The starting design was a 93-residue helical minibinder, modelled with its first two helices and their connecting loop against a PRC-barrel domain containing protein from Bradyrhizobium. All structures and binding outcomes here came from computation, not experiment.

Target sequence: MQLVKHRAIVILREHVQAEAELVGRAAVLTDGTAGTVDGVFLDESHGLRISIRGHIGKWPISTIRMLQQ

Starting binder sequence: SDEEDIIEIIDLIKKIKNPDSMIAGLLLLVPVLEENPEVDIDKFMKRIEEILGELDKEFLEKLRRRLKKEEKKNSKVVKAFLRSIERIMEEQQ

Backbone model:
């Protein structure tokens, strides 16, 4: 069974893609926080979170309401 | 093949820009290597050490602490990672 290996590939591809797509873009979050995404974070539970320049905190990627094109 | 998949995982980890996320990626690699014991880990250690060399001492210490919390099965993979981390940390001084 190759489940562990295939899960690792999927997790890592998603992170690399999100980092490339989001860092440097302006975002508005569901709580009203707004600013430039300056980091994307992968935790051991496979969750993706972002940081916003000038704000303390890491937010689930699902809280992005608006993203600059 | 298993080797091609392991190389792809390592290459994806190399692309990670955030060092805490790079550590998370390296920790994902450990069980992959443990589940594939027929694969010679020494073939990959140069590539893994290239990733470790991108980490500052603070992050190498964080990874070392995480690896030491691993299960008590005396993992050959964990030992190899720890040896490389300790060597690289010495070289950064």
């Amino acid at each position: 069974m190759q489940l562990v290996k295939h899960r690792a590939i999927v997790i890592l591809r998603e992170h690399v893609q999100a980092e490339a797509e989001l860092v440097g873009r302006a975002a508005v979050l569901t709580d009203g926080t707004a600013g430039t995404v300056d980091g994307v974070f992968l935790d051991e539970s496979h969750g993706l979170r972002i940081s916003i320049r000038g704000h303390i905190g890491k937010w689930p990627i699902s809280t992005i309401r608006m993203l600059q094109q | 093949s298993d080797e091609e998949d392991i190389i792809e995982i390592i290459d994806l980890i190399k692309k990670i820009k955030n060092p805490d996320s790079m550590i998370a990626g390296l920790l994902l690699l450990v069980p992959v290597l443990e589940e594939n014991p027929e694969v010679d880990i020494d073939k990959f250690m140069k590539r893994i050490e290239e990733i470790l060399g991108e980490l500052d001492k603070e992050f190498l210490e964080k990874l070392r602490r995480r690896l030491k919390k691993e299960e008590k099965k005396n993992s050959k993979v964990v030992k190899a990672f720890l040896r490389s981390i300790e060597r690289i940390m010495e070289e950064q001084q």

The binder's first helix lay along the target's helical stretch from K5 to V16, pairing acidic residues with target K5 and R13 and nonpolar ones with target A8, I9 and L12. The loop met target H15, E19 and F41, and the second helix ran back past target L42, I11 and V4. Below, residues belong to the binder unless marked as the target's, and each mutant was built on the incumbent, the best design up to that point.

The first mutant, D2Q, replaced an aspartate in the first helix that formed a salt bridge with target K5. Its predicted binding paralleled that of the starting design, which remained the incumbent. Q2 hydrogen-bonded to the same lysine, suggesting that the charge was dispensable.

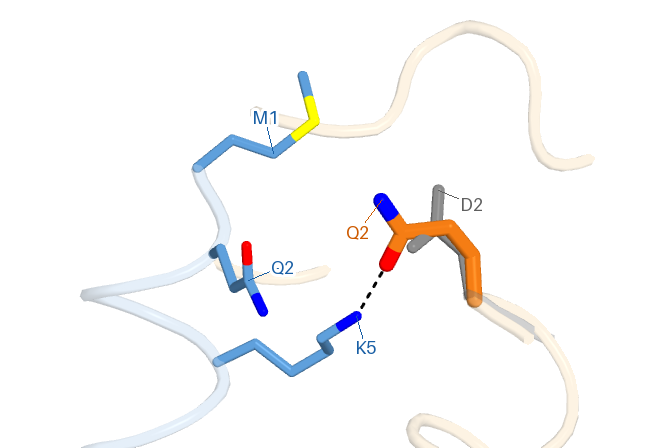
D2Q beside target M1, Q2 and K5, with the old side chain gray, the new one orange and target residues blue. Dashes in these pictures mark polar contacts in a single prediction; the description keeps to bonds found in a majority of the models.

I7Q+K14A+E35H+E70R changed three residues with no steady target contact, plus E35, which grazed target V4 from the second helix. With these in place, the modelled binder appeared to outbind the incumbent, and all four were kept. H35 only brushed target Q2 and V4, and the others still made no steady contact. Packing grew elsewhere, against target V16, L42 and D43, but the gain could not be assigned to one substitution.

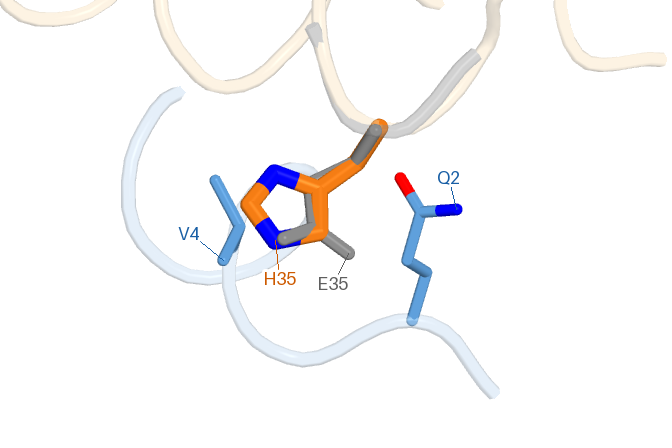
E35H with target Q2 and V4.

A24V enlarged a second-helix alanine that rested on target L42 and D43. It was predicted to enhance affinity and was carried forward. V24 packed on target L42, while N18 gained hydrogen bonds to target E19 and the backbone of target V40. The branched side chain probably fitted the leucine more closely and may have helped seat the loop.

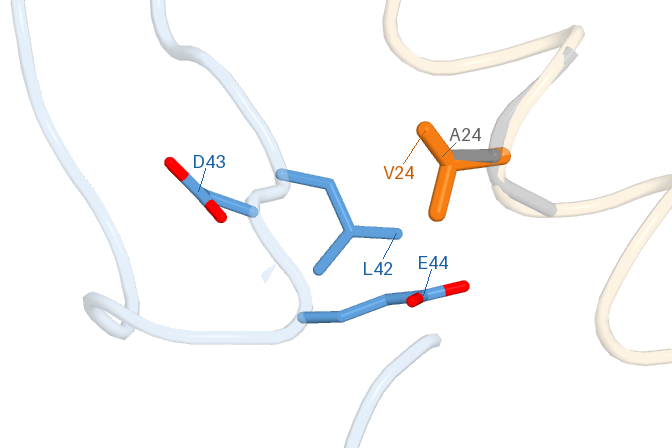
A24V with target L42, D43 and E44.

D2W+D5A+E8V+N18I replaced the acids paired with target K5 and R13, along with the loop asparagine that bonded to target E19 and V40 and lay on target F41. The computed result was reduced binding, and the mutant was dropped. The new side chains packed on target M1, K5, I9 and F41, but the salt bridges and several hydrogen bonds around the loop were gone. Losing so much polar pairing at once probably outweighed the nonpolar contact.

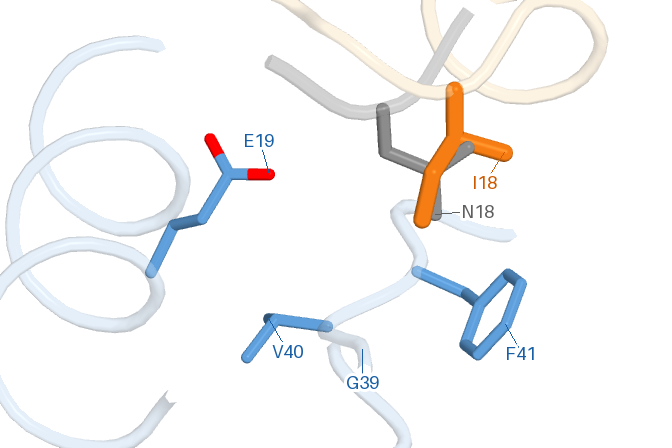
N18I with target E19, G39, V40 and F41.

D2P+K15R+K17W altered the salt bridge to target K5, a first-helix lysine on target V16, and a loop lysine that packed on target E19 and bonded to it through the backbone. Predicted binding was level with the incumbent, which stayed. P2 hardly reached target K5, R15 still lay on target V16, and W17 kept the backbone bond while extending to target A20 and V23. The added surface brought no evident net benefit.

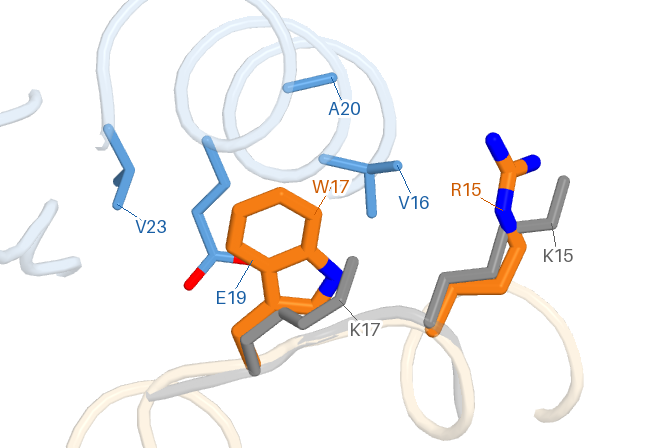
K17W and K15R with target V16, E19, A20 and V23.

In I13L+P31K+E34N, the first-helix isoleucine had packed on target L12, the second-helix proline had skimmed target V4, and the glutamate had no steady contact. This mutant appeared in the model to bind better and became the incumbent. L13 stayed on target L12, K31 packed on target V4, and L28 gained target A8, while N34 remained off the interface. Removing a proline may have steadied the helix, though no substitution was tested alone.

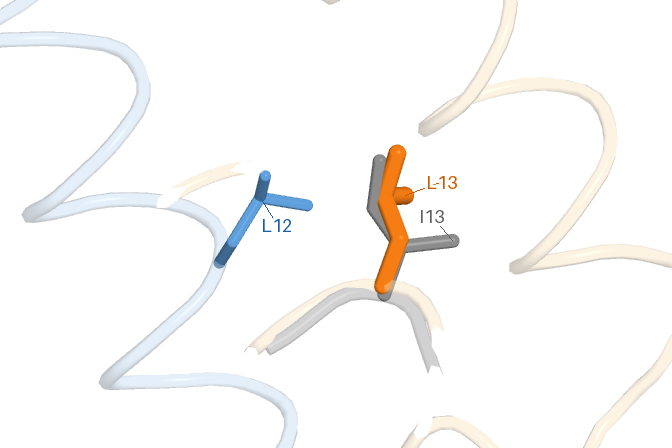
I13L against target L12.

I9F+L28E+E38L changed a first-helix isoleucine set among target K5, A8, I9 and L12, a second-helix leucine on target A8 and I11, and a loop glutamate without steady contact. It was predicted to reduce affinity sharply and was discarded. F9 kept most of its neighbours, but E28 only grazed target V4 and A8, and V32 and H35 lost their packing on target V4. A carboxylate facing a nonpolar patch was a plausible cause, although the larger ring at 9 may have contributed.

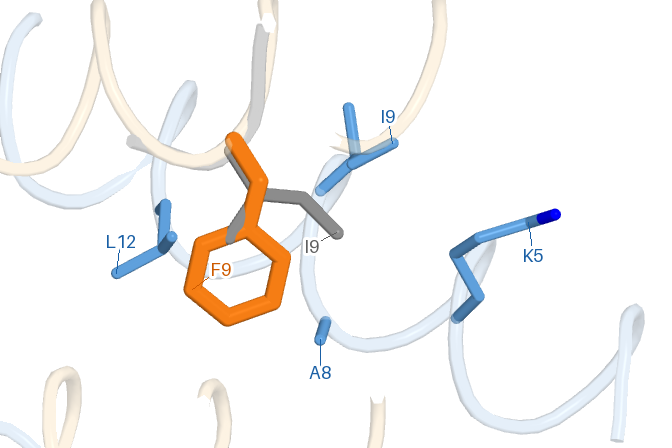
I9F among target K5, A8, I9 and L12.

Next came N18L+L28W+H35V+R66K. N18 had joined the loop to target E19, V40 and F41, L28 had covered target A8 and I11, H35 had packed on target V4, and R66 in the fourth helix had paired with target E44. The prediction was far weaker binding, so none was kept. No reliable pose emerged, leaving crowding by tryptophan and the loss of the asparagine's side-chain bonding as conjectures.

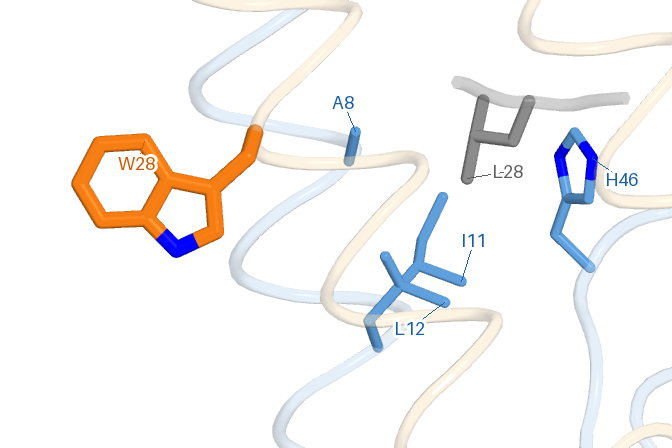
L28W laid onto the earlier design's pose, with target A8, I11, L12 and H46.

M22K changed a second-helix methionine with no steady target contact. Its predicted binding fell far below the incumbent's, and it was set aside. The mutant could not be placed confidently on the target, and the contacts did not explain why.

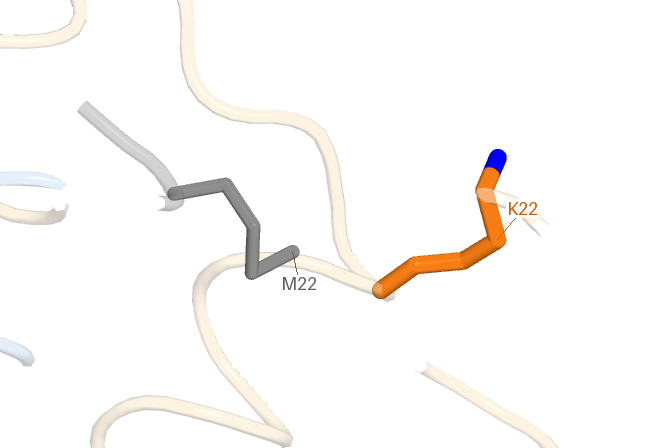
M22K laid onto the earlier design's pose, with no target residue close enough to draw.

D5Q+I16Q+N18Y+E38N replaced the aspartate engaging target K5, H6 and I9, a loop isoleucine on target H15, the asparagine at target E19, V40 and F41, and the noncontacting E38. The modelled binder appeared to match the incumbent, which was retained. Q5 hydrogen-bonded to target K5 and Q16 to target H15, while Y18 bonded to the backbone of target D38 and packed on target G39 and F41. New hydrogen bonds apparently compensated for the old interactions.

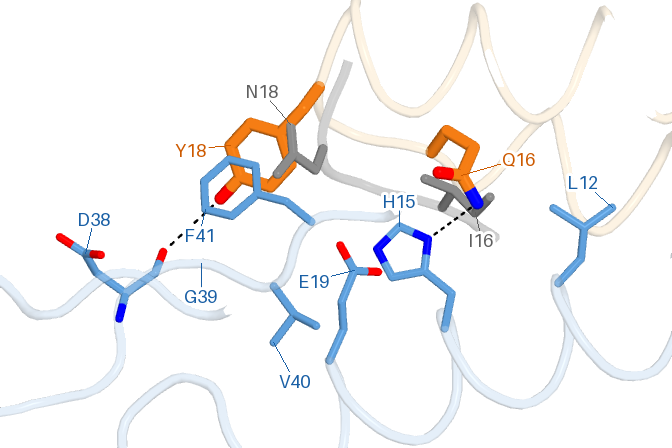
N18Y and I16Q with target L12, H15, E19 and D38 through F41.

E8L+M22K+V78A changed the first-helix glutamate that packed on target I9 and paired with target R13, plus two residues without steady contact. It was predicted to preserve affinity and was not adopted. L8 kept the packing without the salt bridge, and K22 and A78 stayed off the interface. Lysine at 22 was tolerated here, so its earlier result either depended on context or reflected an uncertain prediction.

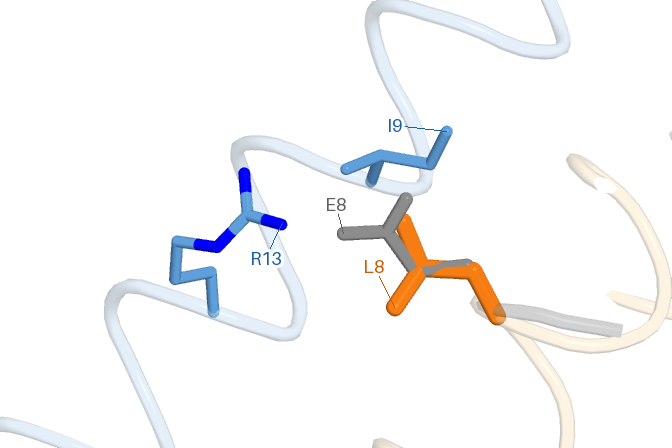
E8L in the triple mutant, with target I9 and R13.

V24A+L28M+R66K altered the valine on target L42, the leucine on target A8 and I11, and the arginine paired with target E44. The calculation pointed to reduced binding, and the incumbent stood. A24 still touched target L42 and M28 reached it too, but K66 lost steady contact. Undoing A24V, which had helped alone, probably accounted for part of the decline.

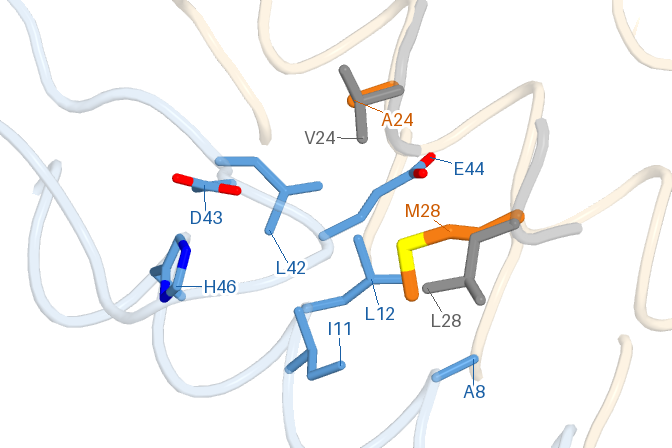
L28M and V24A with target A8, I11, L12, L42, D43, E44 and H46.

E8L alone replaced the glutamate that met target I9 and R13. Its computed binding paralleled the incumbent's, and E8 stayed. Leucine again packed on target I9, suggesting that the salt bridge added little or that nonpolar contact made up for it.

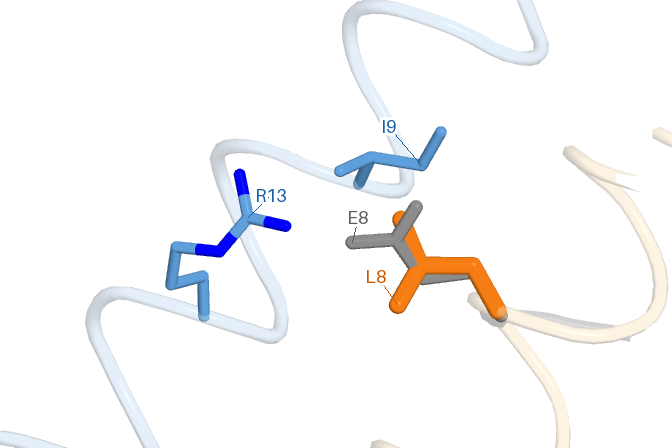
E8L alone, with target I9 and R13.

D20S shortened a second-helix aspartate that lay against target F41. With it in place, the model appeared to bind as well as the incumbent, which was left unchanged. S20 kept the contact, so the acid was apparently unnecessary.

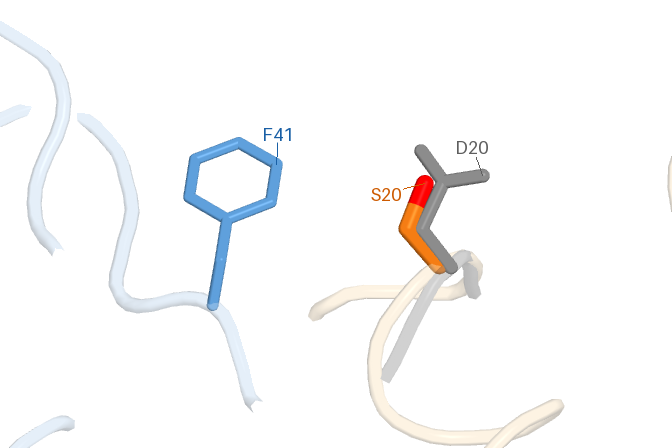
D20S beside target F41.

S21L+L28Y+N36I replaced a second-helix serine that packed on target H15 and bonded to the backbone of target V40 and L42, the leucine on target A8 and I11, and a loop asparagine bonded to target Q2. It was predicted to reduce affinity greatly and was rejected. There was no dependable pose to inspect. Leucine lacks serine's hydroxyl and tyrosine may have crowded position 28, but their effects could not be separated.

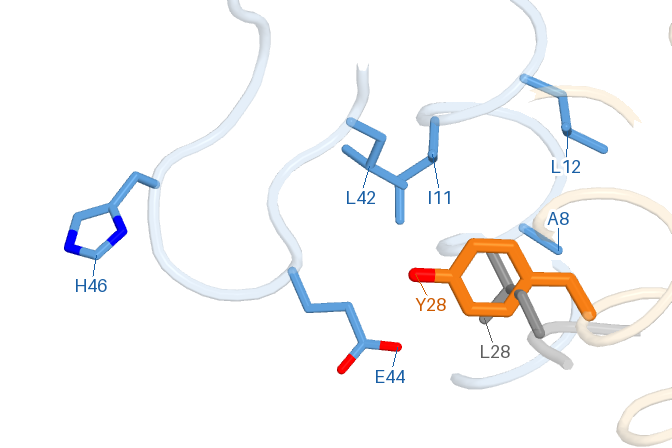
L28Y laid onto the earlier design's pose, with target A8, I11, L12, L42, E44 and H46.

N36Y+R66K changed the asparagine bonded to target Q2 and the arginine paired with target E44. The prediction was enhanced binding, and this became the incumbent. Y36 packed on target V4 and K5, K66 kept the salt bridge this time, and V24 gained target E44. The ring's cover of a nonpolar edge was a plausible source of the gain, though N36Y was not tested alone.

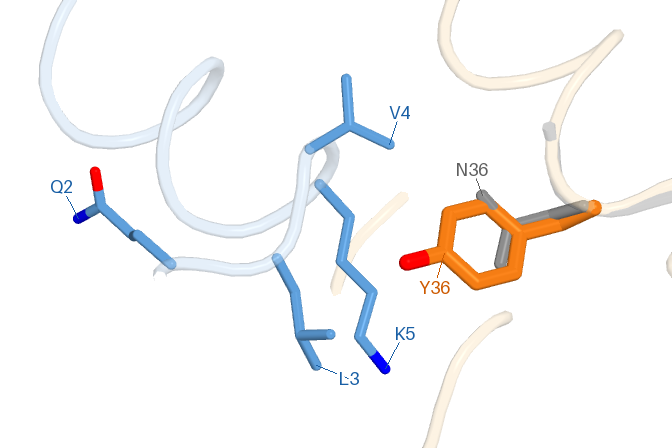
N36Y with target Q2, L3, V4 and K5.

K17R replaced the loop lysine lying on target E19. Predicted binding was essentially unchanged, and K17 stayed. Arginine kept both the packing and the backbone hydrogen bond, which probably depended little on the side chain.

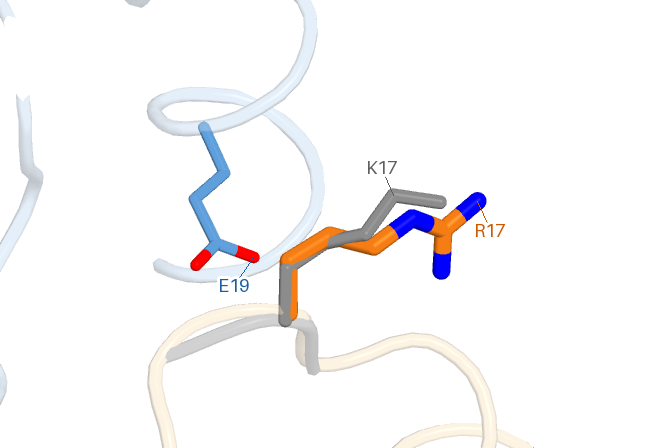
K17R beside target E19.

The best design overall was therefore the N36Y+R66K mutant, carrying I7Q+I13L+K14A+A24V+P31K+E34N+E35H+N36Y+R66K+E70R relative to the start. It had a confidently modelled interface and was predicted to bind far better than the starting design.

Final binder sequence: SDEEDIQEIIDLLAKIKNPDSMIVGLLLLVKVLNHYPEVDIDKFMKRIEEILGELDKEFLEKLRRKLKKREKKNSKVVKAFLRSIERIMEEQQ

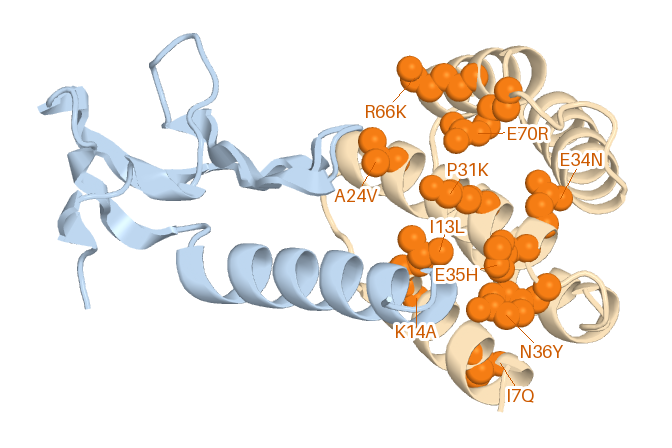
The final complex, with the target pale blue, the binder pale orange and side chains that differ from the start as orange spheres.

The predictions favored aliphatic side chains at binder positions 9, 12, 13 and 28 over the target's A8, I9, I11 and L12, and valine over alanine at 24 against target L42. Around target V4 and K5, they favored the cover provided by K31, V32, H35 and Y36. Near the target's strand, the best design used small, polar S21 and N18 to bond to the backbone, although tyrosine at 18 was tolerated in combination.

Individual salt bridges to target K5 and R13 looked negotiable, and extra bulk at 17 showed no benefit. The predictions argued against stripping the polar groups from 2, 5, 8 and 18 together, and against mutants with aliphatic residues at 18 or 21. Every mutant that replaced L28 fared worse, most severely with a charged or aromatic residue. Those all carried other substitutions, but leucine remained the best-supported choice there.